Nanobody variants against an Opisthorchiidae dynein light chain

The starting design was a 115-residue nanobody that lay across an acidic helix and the neighboring N-terminal loop of a dynein light chain from Opisthorchiidae. All structures and outcomes here were computed, so every statement about binding is a prediction from a modeled interface and not a measurement.

Target sequence: MEGQDSKKAQVIKAEMDTELQDEAIHTAAEACDRYDELSEIIEFVKKEFDKKHGQCWHCFAGTSFCSYFTCEENCFINFSYDGREFLLFKTPTGSN

Starting nanobody: QLQLVESGGGLVQAGGSMRLSCAASRNIHYFIYGWHRQAPGKQRELVAKIRVSRPDYADSVKGRFTISRDNTKNTVYLQMNSLKVEDTAVYYCAARSYVESSPYWGQGTQVTVSS

Backbone model:
């Protein structure tokens, strides 16, 4: 009964509206469908978010890393998808 | 919660066309969408689904059915062409976020194809 491609994601932590969380995961899924190389996957995700939501977004992905950063309010998500952990967040552009 | 409401079903002659709609109660732009059907006395089967930009179809409907969506209306469509008597079934809309295990289901709409 389940269709093919029943891949799932898990939100590890988020400071982000639910719809934007859904978009982040969907964008990562699109990137994973298009590219095999992780460097291309994270570049696609970062660029799509810059285009749709303004600069400056940053995207990290892998299986074993630690991070510590400061980001804009409500612009942070950490999730797993397709065997990888993704981190996506926005930093200020320097206004004011 | 997400609610799905199907419409567009009814009676159609074999060889004809019909378009089903599935209206969602909130934004489902980033969900995985599907259409299933259940003929009398048979198990529910997947007809079509779409994830991201990739539609996928059951072999029995390839080339005849097209799944699509209108993100501005939170609506998913199933365009059914060259309909056959064997396509007679209740058609169900399904939608799932990437983080959920089970889809949300609509109540179904009857499609009857007469010879």
């Amino acid at each position: 009964m389940e269709g093919q491609d029943s891949k799932k994601a898990q939100v590890i932590k988020a400071e982000m509206d639910t719809e934007l969380q859904d978009e982040a995961i969907h964008t990562a899924a699109e990137a994973c469908d298009r590219y095999d190389e992780l460097s291309e996957i994270i570049e696609f995700v970062k660029k799509e978010f810059d285009k749709k939501h303004g600069q400056c977004w940053h995207c990290f992905a892998g299986t074993s890393f630690c991070s510590y950063f400061t980001c804009e309010e409500n612009c942070f998500i950490n999730f797993s998808y397709d065997g990888r952990e993704f981190l996506l967040f926005k930093t200020p552009t320097g206004s004011n | 919660q997400l609610q799905l409401v199907e419409s567009g079903g009814g009676l159609v002659q074999a060889g004809g066309s019909m378009r089903l709609s599935c209206a969602a109660s909130r934004n489902i732009h980033y969900f995985i969408y599907g259409w299933h059907r259940q003929a009398p006395g048979k198990q529910r089967e997947l007809v079509a689904k779409i994830r991201v930009s990739r539609p996928d179809y059951a072999d029995s409907v390839k080339g005849r059915f097209t799944i699509s969506r209108d993100n501005t209306k939170n609506t998913v469509y199933l365009q059914m062409n060259s309909l056959k008597v064997e396509d007679t079934a209740v058609y169900y809309c399904a939608a799932r976020s990437y983080v959920e295990s089970s889809p949300y289901w609509g109540q179904g709409t009857q499609v009857t194809v007469s010879s």

Numbering is sequential along each chain and follows no antibody scheme. In CDR1, N27 hydrogen-bonded to target E19, while Y30 rested against target D22, E23 and H26 and hydrogen-bonded to that glutamate. In CDR2, R51 formed salt bridges with target D5 and D33, and V52 sat against target H26, A29 and E30. In CDR3, Y98 made a backbone-to-backbone hydrogen bond with target A9 and nestled against target I25, H26, A29 and Y81. Beside it, V99 touched target A9 and S101 hydrogen-bonded to target K8. Each variant was made from, and compared with, the best nanobody so far, called the parent sequence.

D56→S/R96→D/V99→M was predicted to destabilize the complex severely. D56 had lacked a lasting contact, R96 had grazed target D5, K7 and K8, and V99 had leaned on target A9. The variant could not be placed reliably. An aspartate near target D5 might have been repelled, but the three mutations could not be judged separately.

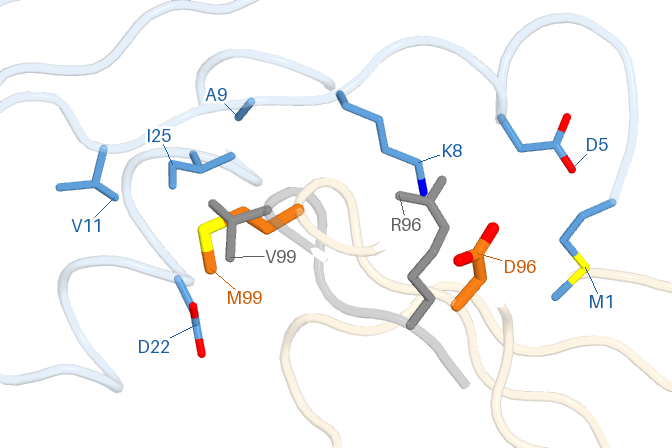
V99→M and R96→D near target D5, K8 and A9, with old side chains gray, new ones orange and target residues blue. Each close-up shows one of several predicted models, with close polar atoms joined by dashes; the text goes by what most predictions agree on, which may be fewer bonds.

With F31→I/E100→L/S101→R, predicted affinity fell sharply. F31 and E100 had only brushed target D22 and K8, respectively. No dependable binding geometry emerged, though replacing the serine that bonded to target K8 with arginine plausibly brought two positive charges together.

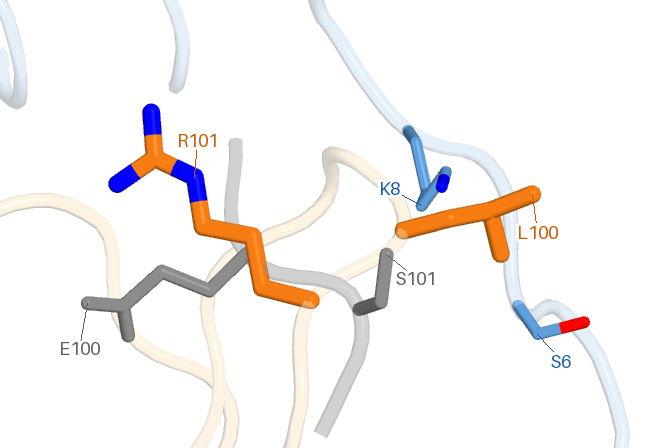
S101→R and E100→L, overlaid on the parent's pose, near target S6 and K8.

V52→N was predicted to be neutral. The asparagine stayed against target E30, gave up the valine's contact with target A29, and hydrogen-bonded to target H26 and D33. Polar groups must shed water to make such bonds, which may explain why the exchange brought no net gain. The parent sequence was retained.

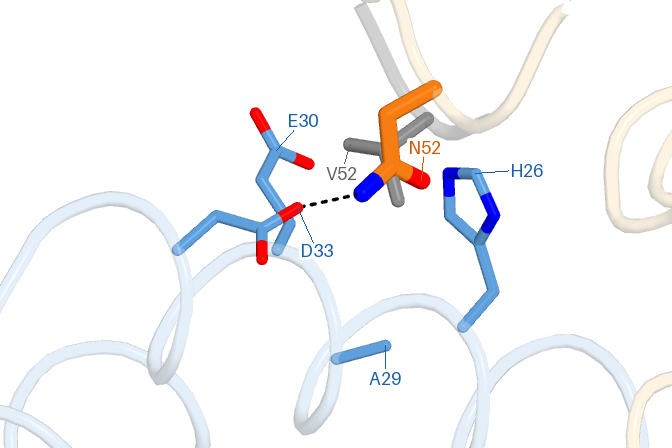
V52→N beside target H26, A29, E30 and D33.

Y30→R/K49→R/S101→Y was predicted to be strongly deleterious. It removed the ring lying on target D22, E23 and H26 and the serine bonded to target K8, while K49 had only skimmed target G3, Q4 and D5. Lost aromatic packing was a reasonable suspect, but the variant's position was too uncertain to tell.

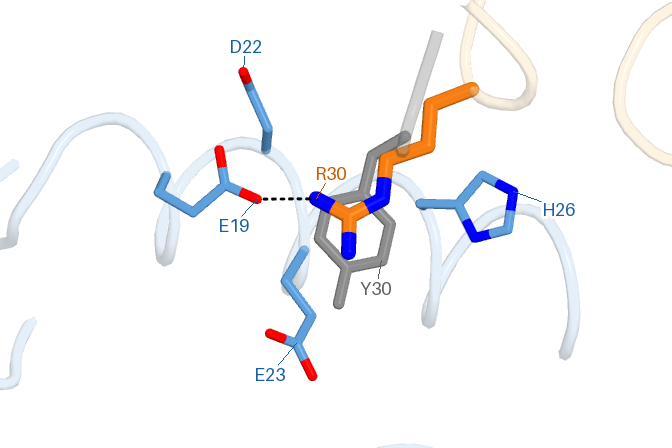
Y30→R near target E19, D22, E23 and H26.

Predicted affinity fell for F31→K/V99→L/S101→Q. The original residues had met target D22, A9 and K8, the first only faintly. The longer CDR3 side chains may have fitted poorly against the target loop, although the model gave no trustworthy arrangement in which to check this.

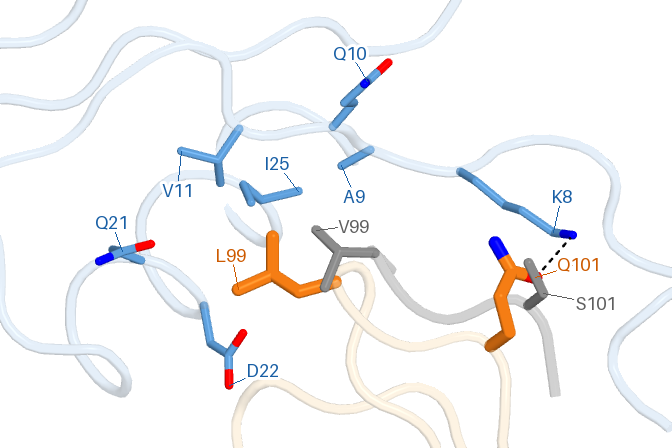
V99→L and S101→Q near target K8, A9 and V11.

F31→E/R96→Y was predicted to destabilize the complex greatly, and its new contacts could not be established. Both original residues had touched the target only lightly. The pair put an acid near target D22 and removed a positive charge near target D5, which probably suited this acidic surface poorly.

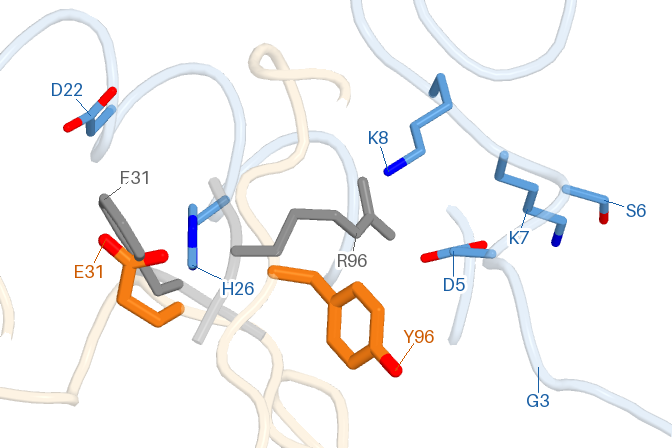
R96→Y and F31→E near target D5, K7, K8 and D22.

K49→N/D56→H/S101→D left predicted affinity essentially unchanged and was not kept. N49 remained at the fringe of the target loop, H56 gained a contact with target Q4, and D101 turned the hydrogen bond with target K8 into a salt bridge. These gains may have been small, or offset by losing the lysine.

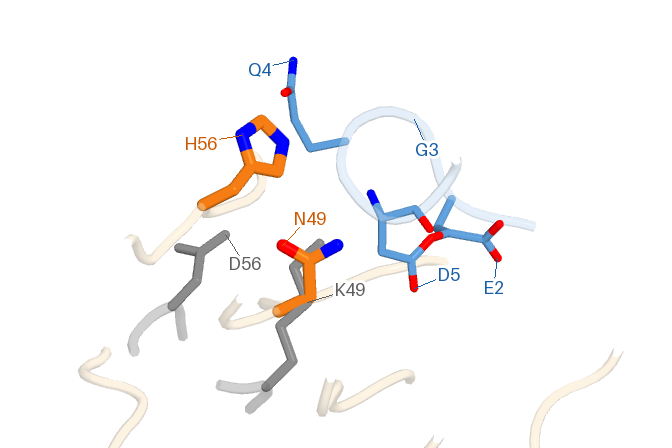
K49→N and D56→H beside target E2, G3, Q4 and D5.

On its own, K49→E was predicted to be deleterious. The lysine had made only glancing contact with target G3, Q4 and D5, yet reversing its charge left the nanobody without a well-defined placement. Repulsion from target D5 was the likely cause, since charges interact even without close packing.

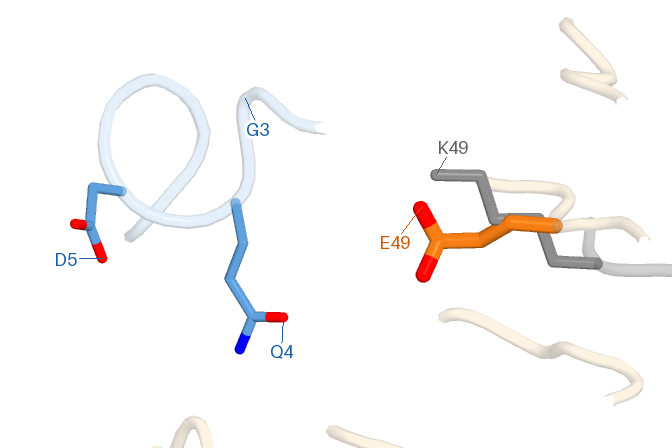
K49→E near target G3, Q4 and D5.

N27→D/K49→R/V52→A was predicted to be neutral, so the parent sequence stood. D27 replaced a hydrogen bond to target E19 with a close approach of like charges, and R49 found no consistent partner. A52 preserved the valine's contacts with target H26, A29 and E30, suggesting that a methyl group was enough there.

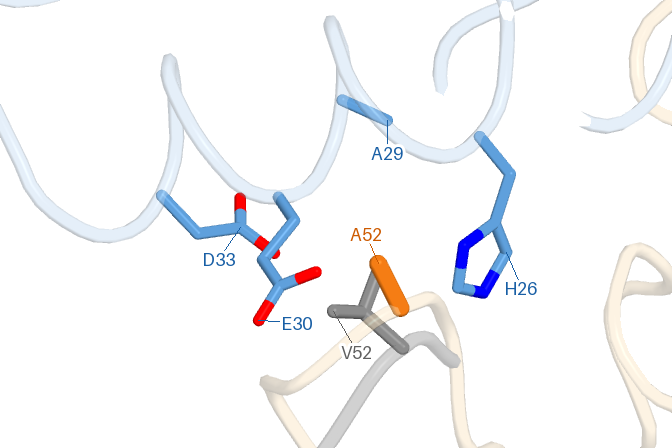
V52→A beside target H26, A29, E30 and D33.

For N27→R/Y30→N/V99→W, predicted affinity fell steeply. The mutations replaced the hydrogen-bond partner of target E19, took the tyrosine off the target helix, and added a bulky ring where valine had met target A9. Lost packing or crowding could have been responsible, but no credible complex was available to distinguish them.

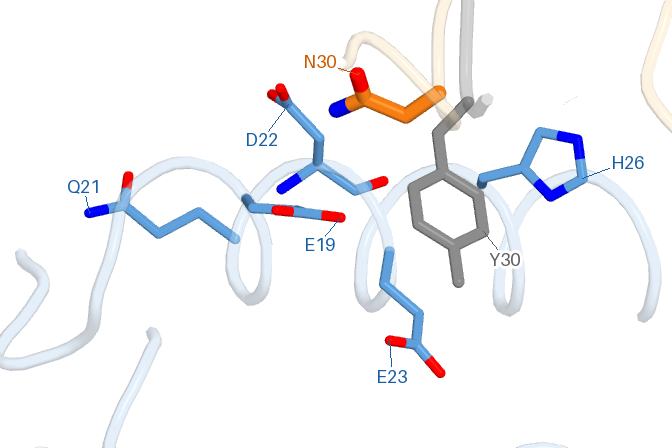
Y30→N, overlaid on the parent's pose, near target D22, E23 and H26.

K49→R/V99→T was predicted to stabilize the complex and became the parent sequence. R49 formed a salt bridge with target D5, which the lysine had hardly reached, and T99, similar in shape to valine, stayed against target A9. The bridge was an appealing explanation, but the same arginine had not formed it in the earlier neutral variant, and neither mutation was tested alone.

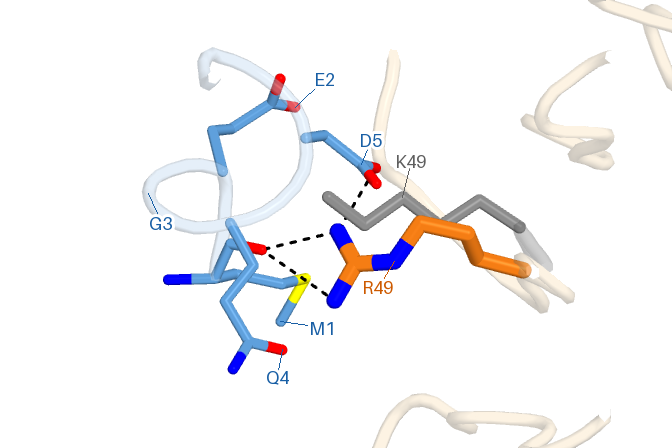
K49→R beside target E2, Q4 and D5.

N27→V/V52→K/R96→E was predicted to be highly deleterious, with no reliable placement on the target. In the new parent sequence, N27 still bonded to target E19, V52 lay against target H26 and E30, and R96 hydrogen-bonded to the backbone of target D5 and K7. Glutamate cannot donate hydrogen bonds as arginine does, which may have mattered alongside the lost amide and the long lysine.

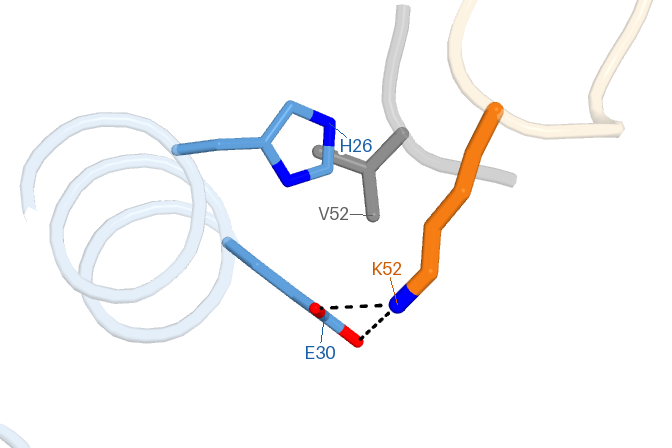
V52→K near target H26 and E30.

Predicted affinity rose with S97→R, which was carried forward. The serine had made no sustained contact, whereas the longer, positive arginine reached target D22 and formed a salt bridge. Elsewhere, R51 gained a hydrogen bond to target Y81, so the benefit may have combined a new charge pair with a small settling of the interface.

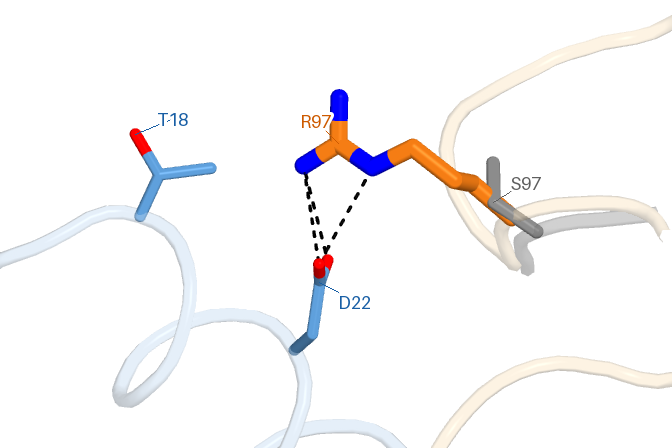
S97→R beside target T18 and D22.

R49→S/Y57→W/Y98→W was predicted to be neutral and was not adopted. S49 held target D5 through a hydrogen bond in place of the salt bridge and packing, and position 57 still had no regular partner. W98 reproduced the backbone bond to target A9 and the contacts with target I25, H26, A29 and Y81, suggesting that this site accepted either large aromatic.

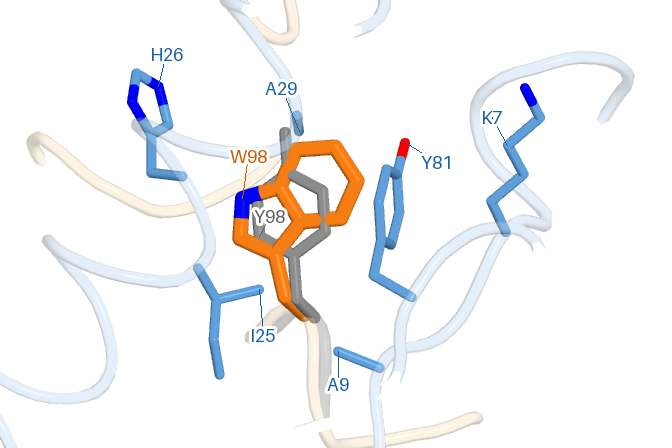
Y98→W among target A9, I25, H26, A29 and Y81.

A58→V/R96→M/Y98→V caused a large fall in predicted affinity. Position 58 stayed out of steady contact, while M96 lost the bonds to the backbone of target D5 and K7. V98 kept only target I25, losing the other packing and the backbone bond to target A9. Nanobody H36 gained a contact with target E2, but the CDR3 losses apparently outweighed it.

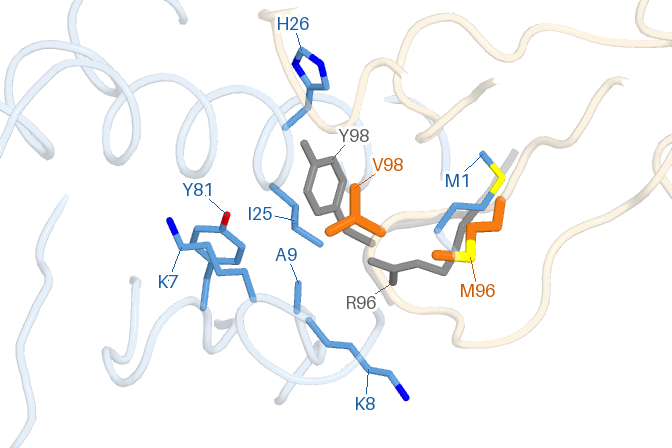
Y98→V and R96→M near target M1, K7, A9, I25 and Y81.

R97→N was predicted to destabilize the complex. The shorter, uncharged asparagine scarcely reached target D22, and the salt bridge disappeared. Together with the earlier serine, this suggested that position 97 needed reach and positive charge, and that polarity alone was insufficient.

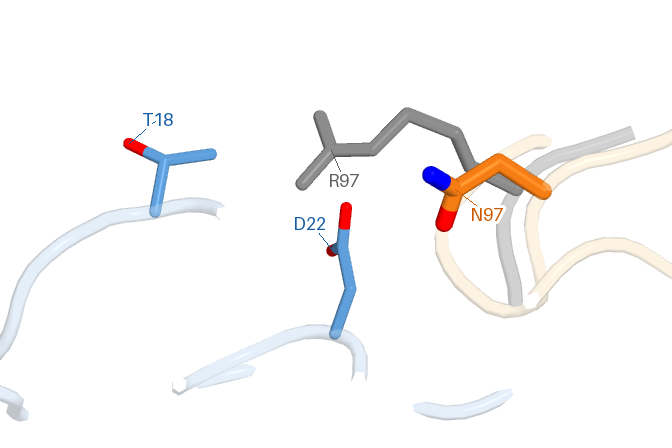
R97→N beside target T18 and D22.

H29→Y/V52→A/S101→D was predicted to be beneficial and was kept. Y29, like the histidine, only grazed target H26, and A52 retained the contacts with target A29 and E30. D101 lay against target K8 and formed a salt bridge with it, while nanobody S53 gained a hydrogen bond to target H26, perhaps because its neighbor was smaller. Both A52 and D101 had appeared in neutral variants, so no single mutation could take the credit.

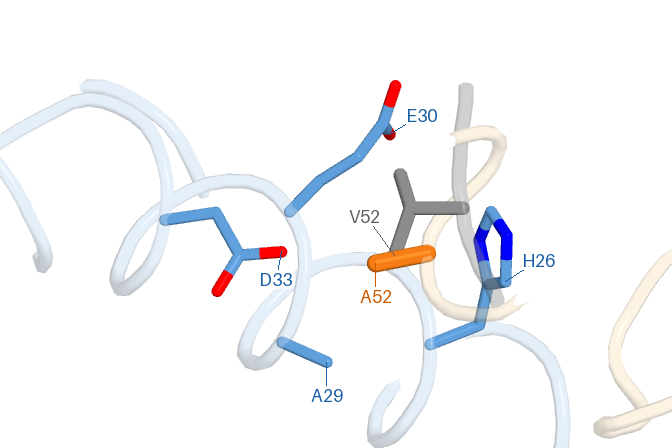
V52→A near target H26, A29, E30 and D33.

The best design overall carried H29→Y/K49→R/V52→A/S97→R/V99→T/S101→D. Its predicted affinity was far above that of the starting design, and its interface was modeled with confidence.

Final nanobody: QLQLVESGGGLVQAGGSMRLSCAASRNIYYFIYGWHRQAPGKQRELVARIRASRPDYADSVKGRFTISRDNTKNTVYLQMNSLKVEDTAVYYCAARRYTEDSPYWGQGTQVTVSS

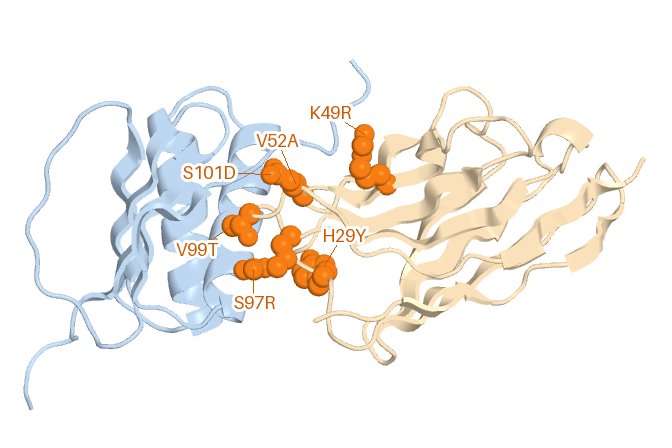
The final complex, with the target pale blue, the nanobody pale orange and side chains that differ from the start as orange spheres.

The predictions favored a binder with aromatic packing on the target helix and matched charges around it. Position 98 suited tyrosine or tryptophan, covering target I25, H26, A29 and Y81 while its backbone paired with target A9, and Y30 covered target D22, E23 and H26. Arginine at 97, facing target D22, had the clearest support from single mutations. R49 paired with target D5, R51 with target D33 despite lying near target K7, and R96 with the backbone of target K7. Opposite target K8, the preference shifted to aspartate or serine at 101. Compact residues sufficed at 52, against target A29 and E30, and at 99, against target A9.

The predictions disfavored glutamate at 49 and short, neutral residues at 97. Every variant that replaced Y30, F31 or R96, shrank Y98, or put a long or bulky side chain at 99 or 101 also lost predicted affinity. Those mutations always came with others, so they are best treated as risks whose individual costs remain unknown.